Engineer: The target is a Rieske (2Fe-2S) protein from Cytophagales, with this sequence: MIKLFSSEEEATQQVPLGKSVLLRAADANGEEEKICLSHTKDGFFAVQNTCTHAGEDLHKGFINEQNEIVCPLHSYCFNLKTGHATRGNATSLKTYRLEWKNDEATNQKALFIDL

The starting nanobody, numbered sequentially along its chain, is: QVQLVESGGGLVQPGGSLRLSCAASGSISSINNRGWYRQAPGKQRELVAHILRSGKTFYADSVKGRFTISRDNAKNTVYLQMNSLKPEDTAVYYCNEDKRDGFVTIDPPPESWGSWGQGTQVTVSS

Predicted starting complex, target first:
Amino acid sequence: MIKLFSSEEEATQQVPLGKSVLLRAADANGEEEKICLSHTKDGFFAVQNTCTHAGEDLHKGFINEQNEIVCPLHSYCFNLKTGHATRGNATSLKTYRLEWKNDEATNQKALFIDL
Amino acid sequence: QVQLVESGGGLVQPGGSLRLSCAASGSISSINNRGWYRQAPGKQRELVAHILRSGKTFYADSVKGRFTISRDNAKNTVYLQMNSLKPEDTAVYYCNEDKRDGFVTIDPPPESWGSWGQGTQVTVSS
């Protein structure tokens, strides 16, 4: 797992509540992955950034009242926890596991992503 | 502690070329990921190019086909060859070293994500 943020305060500073950011990452084969990291009322979630309908960047969309990411192009909605389309007929998004773990160097809970 | 020193910046006309260097010194036996970021006046720092320990390379879309990142492990140095330069490439260019076991980045990257050089100015102007 890769450490993203060293504390809850840093994580919120980088991704404010209700916002999404683009992460660029390398997978196990060294190929680029684009990840939409979102901060919701239910915590942080990570899904593939490419909308499965038409390939639009999901981080440019918004998080609705149901904690779904809304694609900016055709308003397809996806559940951020499961990746399932909730509005529109689209293939589910790949999801990425996030975990809060004690960072031995700082004794603070840090946010990690499993790639 | 790793120290990173950028060099090779300067003033160049549109269509010109520059080669940036980032030399690393200090205790660097486990350098994982090295990269170039840039910050234009009034803008946030953004990724330009990155090279993994494996040698795999990543580029911002705005520089693909024009910029090439490379490294010389014997000299602990990373290079950025910049061709077909445009006025929008004007920025301070920063070298980064990221010691995490994998590669991930955002724009702007948190300051805690690795070590940073002091920057080198690139100005592309007629």
């Amino acid at each position: 797992m890769i450490k993203l943020f060293s504390s809850e305060e840093e994580a919120t500073q980088q991704v404010p509540l209700g916002k999404s950011v683009l992460l660029r990452a390398a997978d196990a084969n060294g190929e680029e992955e684009k990840i939409c990291l979102s901060h919701t009322k239910d915590g942080f979630f990570a899904v593939q950034n490419t909308c499965t309908h038409a390939g639009e960047d999901l981080h440019k969309g918004f998080i609705n009242e149901q904690n779904e990411i809304v694609c900016p192009l055709h308003s397809y909605c996806f559940n951020l926890k499961t990746g399932h389309a909730t509005r529109g007929n689209a293939t589910s998004l790949k999801t990425y596991r996030l975990e809060w773990k004690n960072d031995e160097a700082t004794n603070q809970k840090a946010l990690f992503i499993d790639l | 502690q790793v120290q990173l020193v950028e060099s090779g910046g300067g003033l160049v006309q549109p269509g010109g070329s520059l080669r940036l260097s980032c030399a690393a010194s200090g205790s660097i036996s486990s350098i994982n990921n090295r990269g170039w970021y840039r910050q234009a006046p009034g803008k946030q720092r953004e990724l330009v190019a990155h090279i993994l320990r494996s040698g795999k390379t990543f580029y911002a879309d705005s520089v693909k086909g024009r910029f090439t990142i490379s490294r010389d492990n014997a000299k602990n140095t990373v290079y950025l060859q910049m061709n077909s330069l445009k006025p929008e490439d004007t920025a301070v260019y920063y070298c980064n070293e990221d010691k995490r076991d994998g590669f991930v980045t955002i724009d702007p990257p948190p300051e805690s994500w690795g070590s940073w050089g002091q920057g080198t100015q690139v100005t592309v102007s007629s």

Analyst: The structures and binding effects here may be plausible, but all are computed rather than measured.

Engineer: What does Ile106→Leu do in the binder's CDR3?

Analyst: It is predicted to strengthen binding, giving a new best design so far. Isoleucine rests against the target's Leu23, while leucine also reaches Phe5 and Gln14. Branching farther from the backbone probably helps it fill this largely hydrophobic patch. The binder's Lys56 loses its salt bridge to the target's Glu31, but Asp107 gains a backbone hydrogen bond with the target's Leu22.

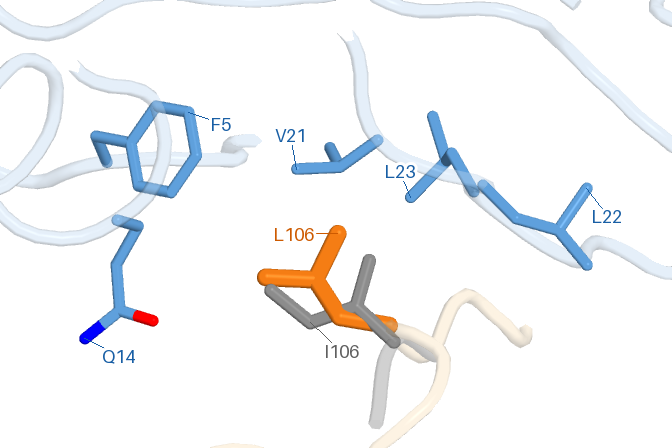
Ile106→Leu near the target's Phe5, Gln14 and Leu23, with the old side chain gray, the new one orange and target residues blue. Dashes in these pictures mark polar contacts in a single prediction; the description keeps to bonds found in a majority of the models.

Engineer: With Leu106 in place, what about Arg100→Asn, also in CDR3?

Analyst: That replacement is predicted to weaken binding sharply. Arginine lies against the target's Ile2 and hydrogen-bonds to the backbone of Lys3 and Leu4. Asparagine keeps only the Ile2 contact, probably because it is too short to reach that backbone. The binder's Trp113 also loses its contacts with the target's Phe5 and Glu10.

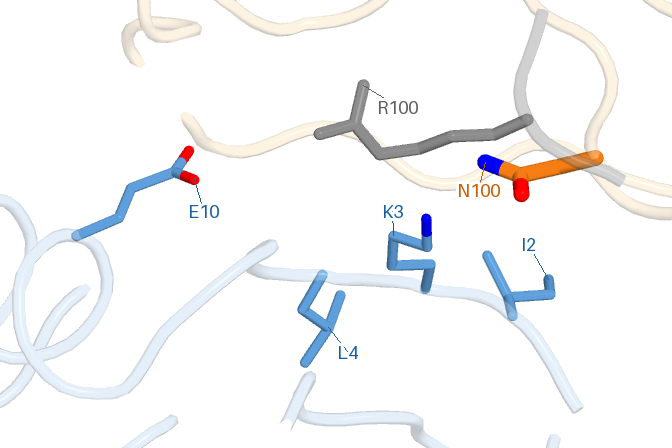
Arg100→Asn beside the target's Ile2, Lys3 and Leu4.

Engineer: How does Phe103→Met fare in the same loop?

Analyst: It is predicted to diminish binding. Phenylalanine covers the target's Ala25 and Ala26, and its backbone hydrogen-bonds to that of Ala26. Methionine retains both interactions with Ala26 but leaves Ala25. A flexible chain may cover these small residues less well than a broad ring does.

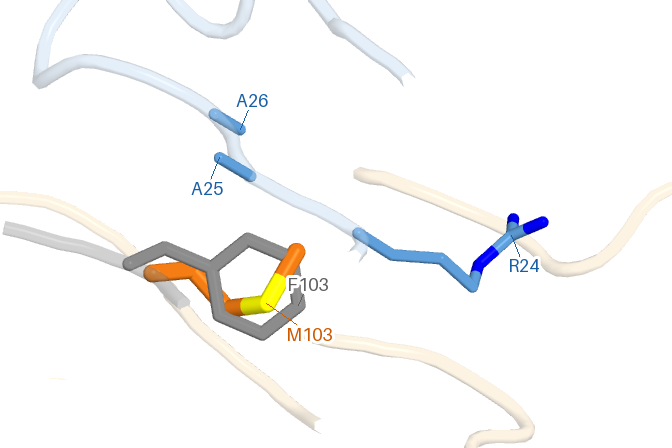
Phe103→Met with the target's Arg24, Ala25 and Ala26.

Engineer: And a polar side chain there, Phe103→Gln?

Analyst: This is also predicted to weaken binding. The backbone bond to the target's Ala26 survives, but glutamine touches Ile2 instead of covering the alanines. The binder's Arg100 loses its bond to the target's Lys3 as well. Backbone pairing alone seems not to make up for the ring, so Phe103 stays.

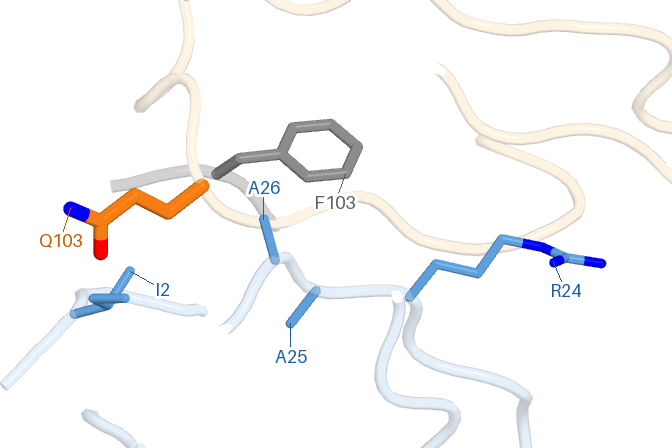
Phe103→Gln among the target's Ile2, Arg24, Ala25 and Ala26.

Engineer: The next step pairs Lys99→Asp/Thr105→Asp in CDR3. What happens?

Analyst: Together they are predicted to boost binding, and both enter the best design so far. Asp105 keeps threonine's backbone hydrogen bond with the target's Arg24 and adds a salt bridge to it. Position 99 has no stable target contact before or after. In CDR2, Leu52 meets the target's Ala28, Lys56 regains Glu31, and the backbone of Tyr59 bonds to Arg24. The new charge pairing is a plausible explanation, but neither replacement is tested alone.

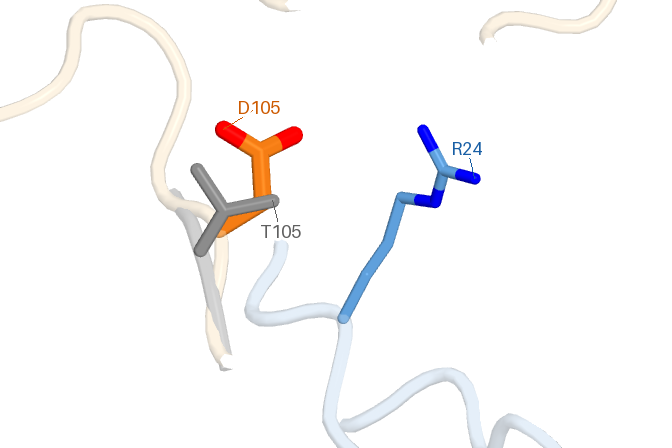
Thr105→Asp next to the target's Arg24.

Engineer: On that design, what does Phe103→Asn do?

Analyst: Binding is predicted to weaken greatly. The ring now spans the target's Arg24, Ala25, Ala26 and Glu32, whereas asparagine holds only Ala26. The binder's Asp107 gains a salt bridge to Arg24, but CDR2 loses contacts with the target's Ala28, Glu31 and Glu32. A small polar group probably leaves too much of this surface uncovered.

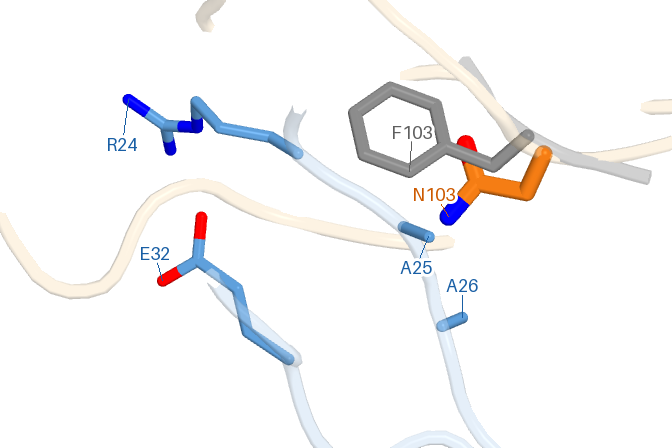
Phe103→Asn with the target's Arg24, Ala25, Ala26 and Glu32.

Engineer: Over in CDR2, what about Phe58→Glu?

Analyst: It is predicted to diminish binding. Phenylalanine sits against the target's Ala26 and Glu32. Glutamate gives up those contacts and brings a negative charge close to Glu32, so repulsion probably adds to the cost of removing the ring. The neighbouring Tyr59 also loses its backbone bond to the target's Arg24.

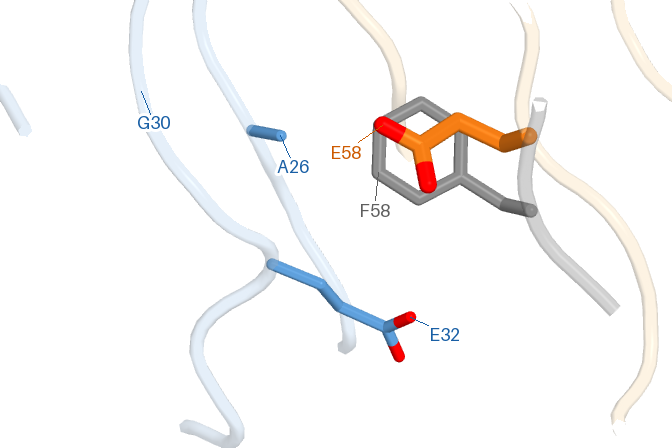
Phe58→Glu near the target's Ala26, Gly30 and Glu32.

Engineer: How does Arg100→Gln compare with the best design so far?

Analyst: It is predicted to weaken binding, so arginine stays. Unlike asparagine, glutamine preserves the hydrogen bond to the backbone of the target's Lys3, and it lies against Ile2 and Lys3. However, the binder's Leu52, Lys56 and Tyr59 lose their contacts. The local interactions don't explain the decline, though arginine's length or charge may help position the binder.

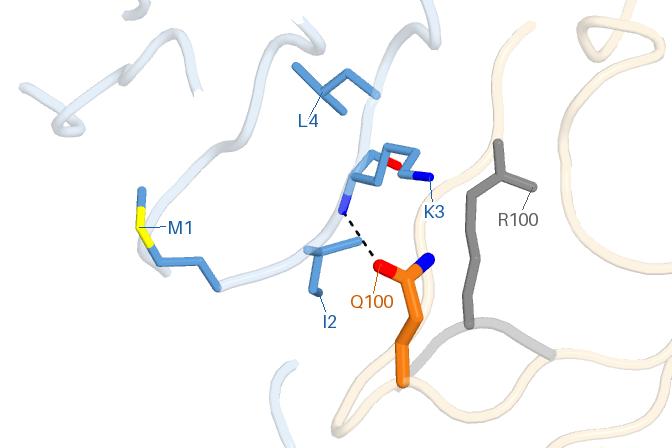
Arg100→Gln beside the target's Ile2, Lys3 and Leu4.

Engineer: What comes of Gly102→Asp/Phe103→Tyr in CDR3?

Analyst: The pair is predicted to diminish binding. Glycine only grazes the target's Ile2 and the stretch from Ala26 to Ala28, while aspartate settles against Ile2. Tyrosine keeps the ring's contacts with Arg24, Ala25 and Ala26 but loses Glu32. The cause could be the added hydroxyl, the loss of glycine's flexibility or an acid near the target's Asp27; this step cannot separate them.

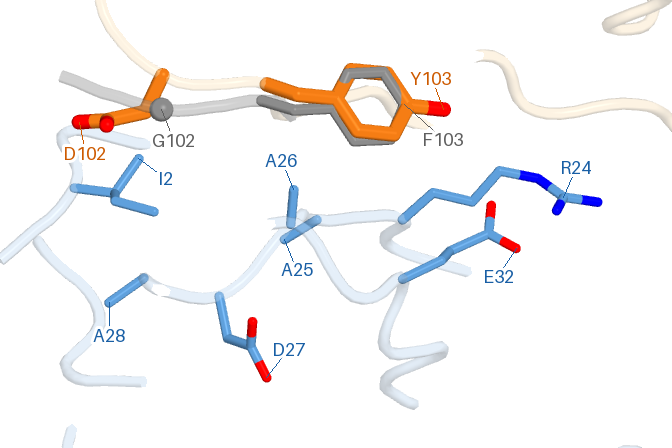
Gly102→Asp/Phe103→Tyr with the target's Ile2, Arg24 to Ala28, and Glu32.

Engineer: Farther along CDR3, what does Pro110→Glu do?

Analyst: That change is predicted to weaken binding. Both side chains touch the target's Gln14, in a helix, so that contact doesn't account for the difference. The binder's Leu52, Lys56 and Tyr59 lose their holds on the target. Proline may help shape the loop, and glutamate may be unwelcome on a helix that carries Glu10.

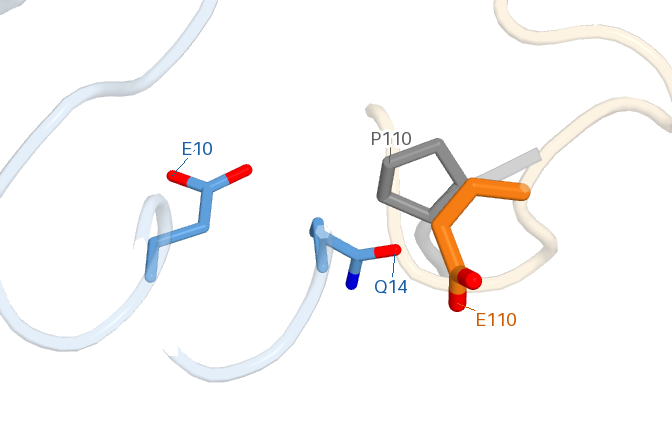
Pro110→Glu near the target's Glu10 and Gln14.

Engineer: And Ser112→Pro, in the same stretch?

Analyst: It is predicted to diminish binding. Serine hydrogen-bonds to the target's Glu10, while proline has no hydrogen to donate and makes no lasting contact. The binder's Pro110 also leaves the target's Gln14, and Trp113 loses its bond to the backbone of Leu4. Proline's constrained backbone may therefore disturb this whole part of the loop.

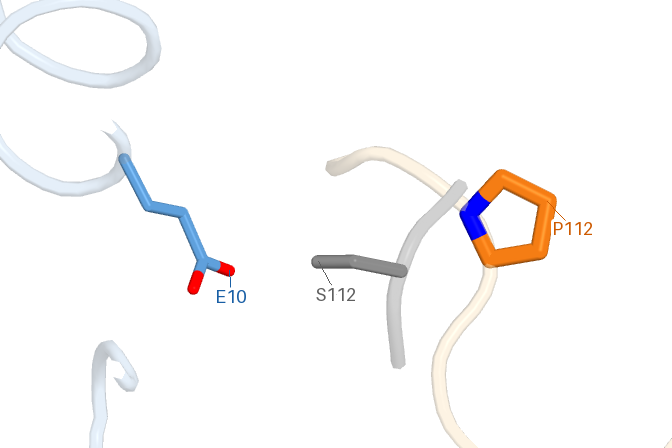
Ser112→Pro beside the target's Glu10.

Engineer: What happens with Leu106→Tyr?

Analyst: This replacement is predicted to weaken binding substantially. Leucine here nestles among the target's Phe5, Val21 and Leu23. Tyrosine keeps Phe5 and Leu23 but misses Val21, and the binder's Phe103 and Tyr59 lose contact with the target's Arg24. Taken with the isoleucine comparison, this suggests that the patch is selective about shape and poorly suited to a bulky ring with a polar tip.

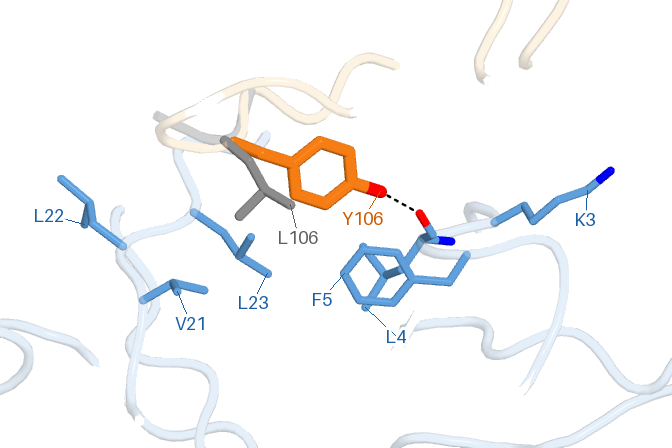
Leu106→Tyr among the target's Phe5, Val21 and Leu23.

Engineer: What about Asp101→Trp in CDR3?

Analyst: It is predicted to diminish binding severely. Aspartate only brushes the target's Ile2, Asp27 and Ala28. With tryptophan, the binder has no reliably predicted placement, so its new contacts cannot be described. The large ring may crowd the site or alter the loop's shape, but either explanation is tentative.

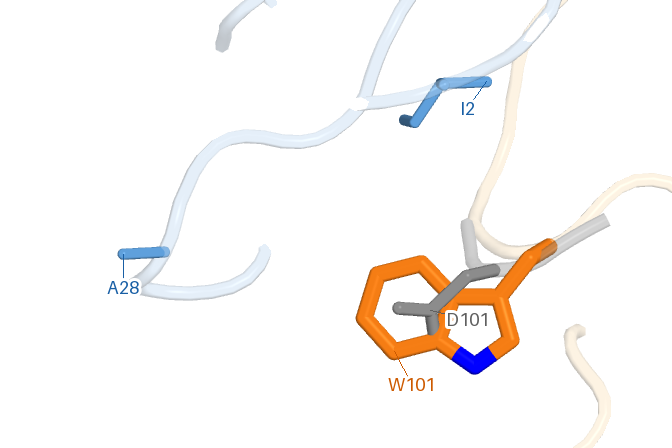
Asp101→Trp with the target's Ile2 and Ala28.

Engineer: How does Pro109→Val fare, also in CDR3?

Analyst: It is predicted to strengthen binding, and Val109 joins the best design so far. Neither residue makes a stable contact with the target, and no contacts are clearly gained or lost elsewhere, so the interface doesn't explain the improvement. Removing proline's backbone constraint might let the loop settle more comfortably.

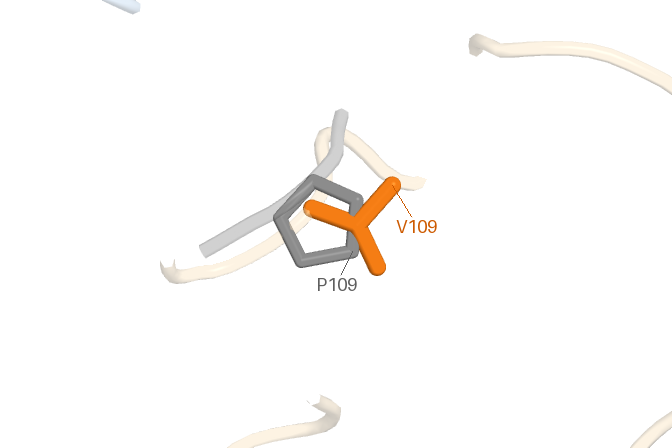
Pro109→Val, with no target residue close enough to be drawn.

Engineer: With Val109 carried forward, what does Lys56→Asn/Pro110→His do?

Analyst: Together they are predicted to weaken binding markedly. In CDR2, lysine now hydrogen-bonds to the backbone of the target's Gly30, and the shorter asparagine finds no steady partner. In CDR3, histidine keeps proline's contact with the target's Gln14 and adds a hydrogen bond to it through its own backbone, but Trp113 loses its bond to the target's Leu4. Either replacement, or both, could be responsible.

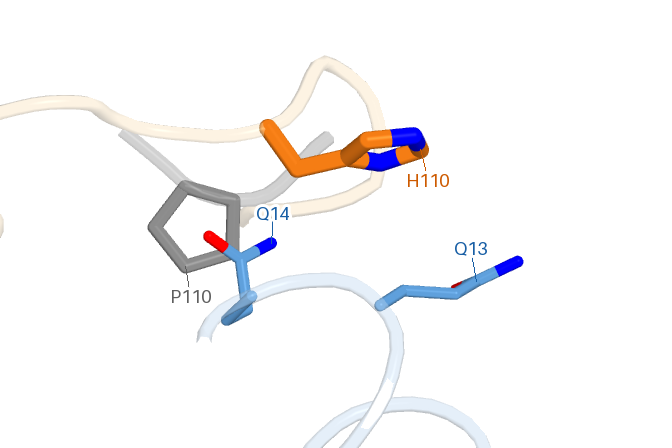
Pro110→His near the target's Gln13 and Gln14, with the old binder laid onto the new pose.

Engineer: And Phe103→Gln on this version of the binder?

Analyst: Here it is predicted to diminish binding greatly. Glutamine again keeps the backbone bond to the target's Ala26 and touches Ile2, giving up the ring's coverage of Arg24, Ala25, Ala26 and Glu32. The binder's Lys56, Tyr59 and Ser112 lose hydrogen bonds too. The penalty may be larger than before because the ring has more contacts to lose in this design.

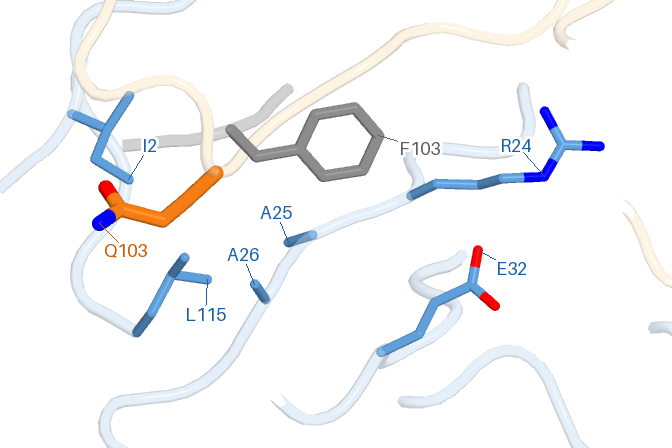
Phe103→Gln with the target's Ile2, Arg24, Ala25, Ala26 and Glu32.

Engineer: Which design comes out best overall?

Analyst: The one carrying Lys99→Asp/Thr105→Asp/Ile106→Leu/Pro109→Val. It is predicted to bind far more strongly than the starting nanobody, and its interface is modelled with confidence.

Its sequence is: QVQLVESGGGLVQPGGSLRLSCAASGSISSINNRGWYRQAPGKQRELVAHILRSGKTFYADSVKGRFTISRDNAKNTVYLQMNSLKPEDTAVYYCNEDDRDGFVDLDPVPESWGSWGQGTQVTVSS

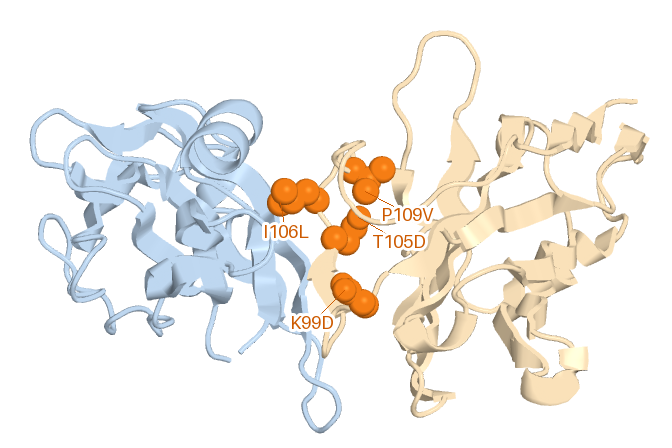
The whole final complex, with the target pale blue, the binder pale orange and the side chains that differ from the start as orange spheres.

Engineer: So what does this target want from a binder?

Analyst: The predictions favor a CDR3 that hydrogen-bonds along the target's strand backbones and covers the nonpolar surface beside them. The binder's Phe103 and Asp105 pair with the backbone of Ala26 and Arg24, while Arg100 and Trp113 bond to the strand holding Lys3 and Leu4. Position 103 does best with phenylalanine, 100 with the long, charged arginine, and 106 with leucine against the target's Phe5, Val21 and Leu23.

Aspartates at 99 and 105 are favored as a pair, although the salt bridge to the target's Arg24 is not a steady feature of the final model. Valine at 109 helps without touching the target. Pro110 and Ser112 suit the helix bearing Gln14 and Glu10. In CDR2, Phe58 covers the target's Ala26 and Glu32, with Lys56 reaching Gly30.

The predictions argue against removing the ring at 103, shortening Arg100, putting an acid at 58 or 110, placing proline at 112, or introducing bulky aromatics at 101 or 106.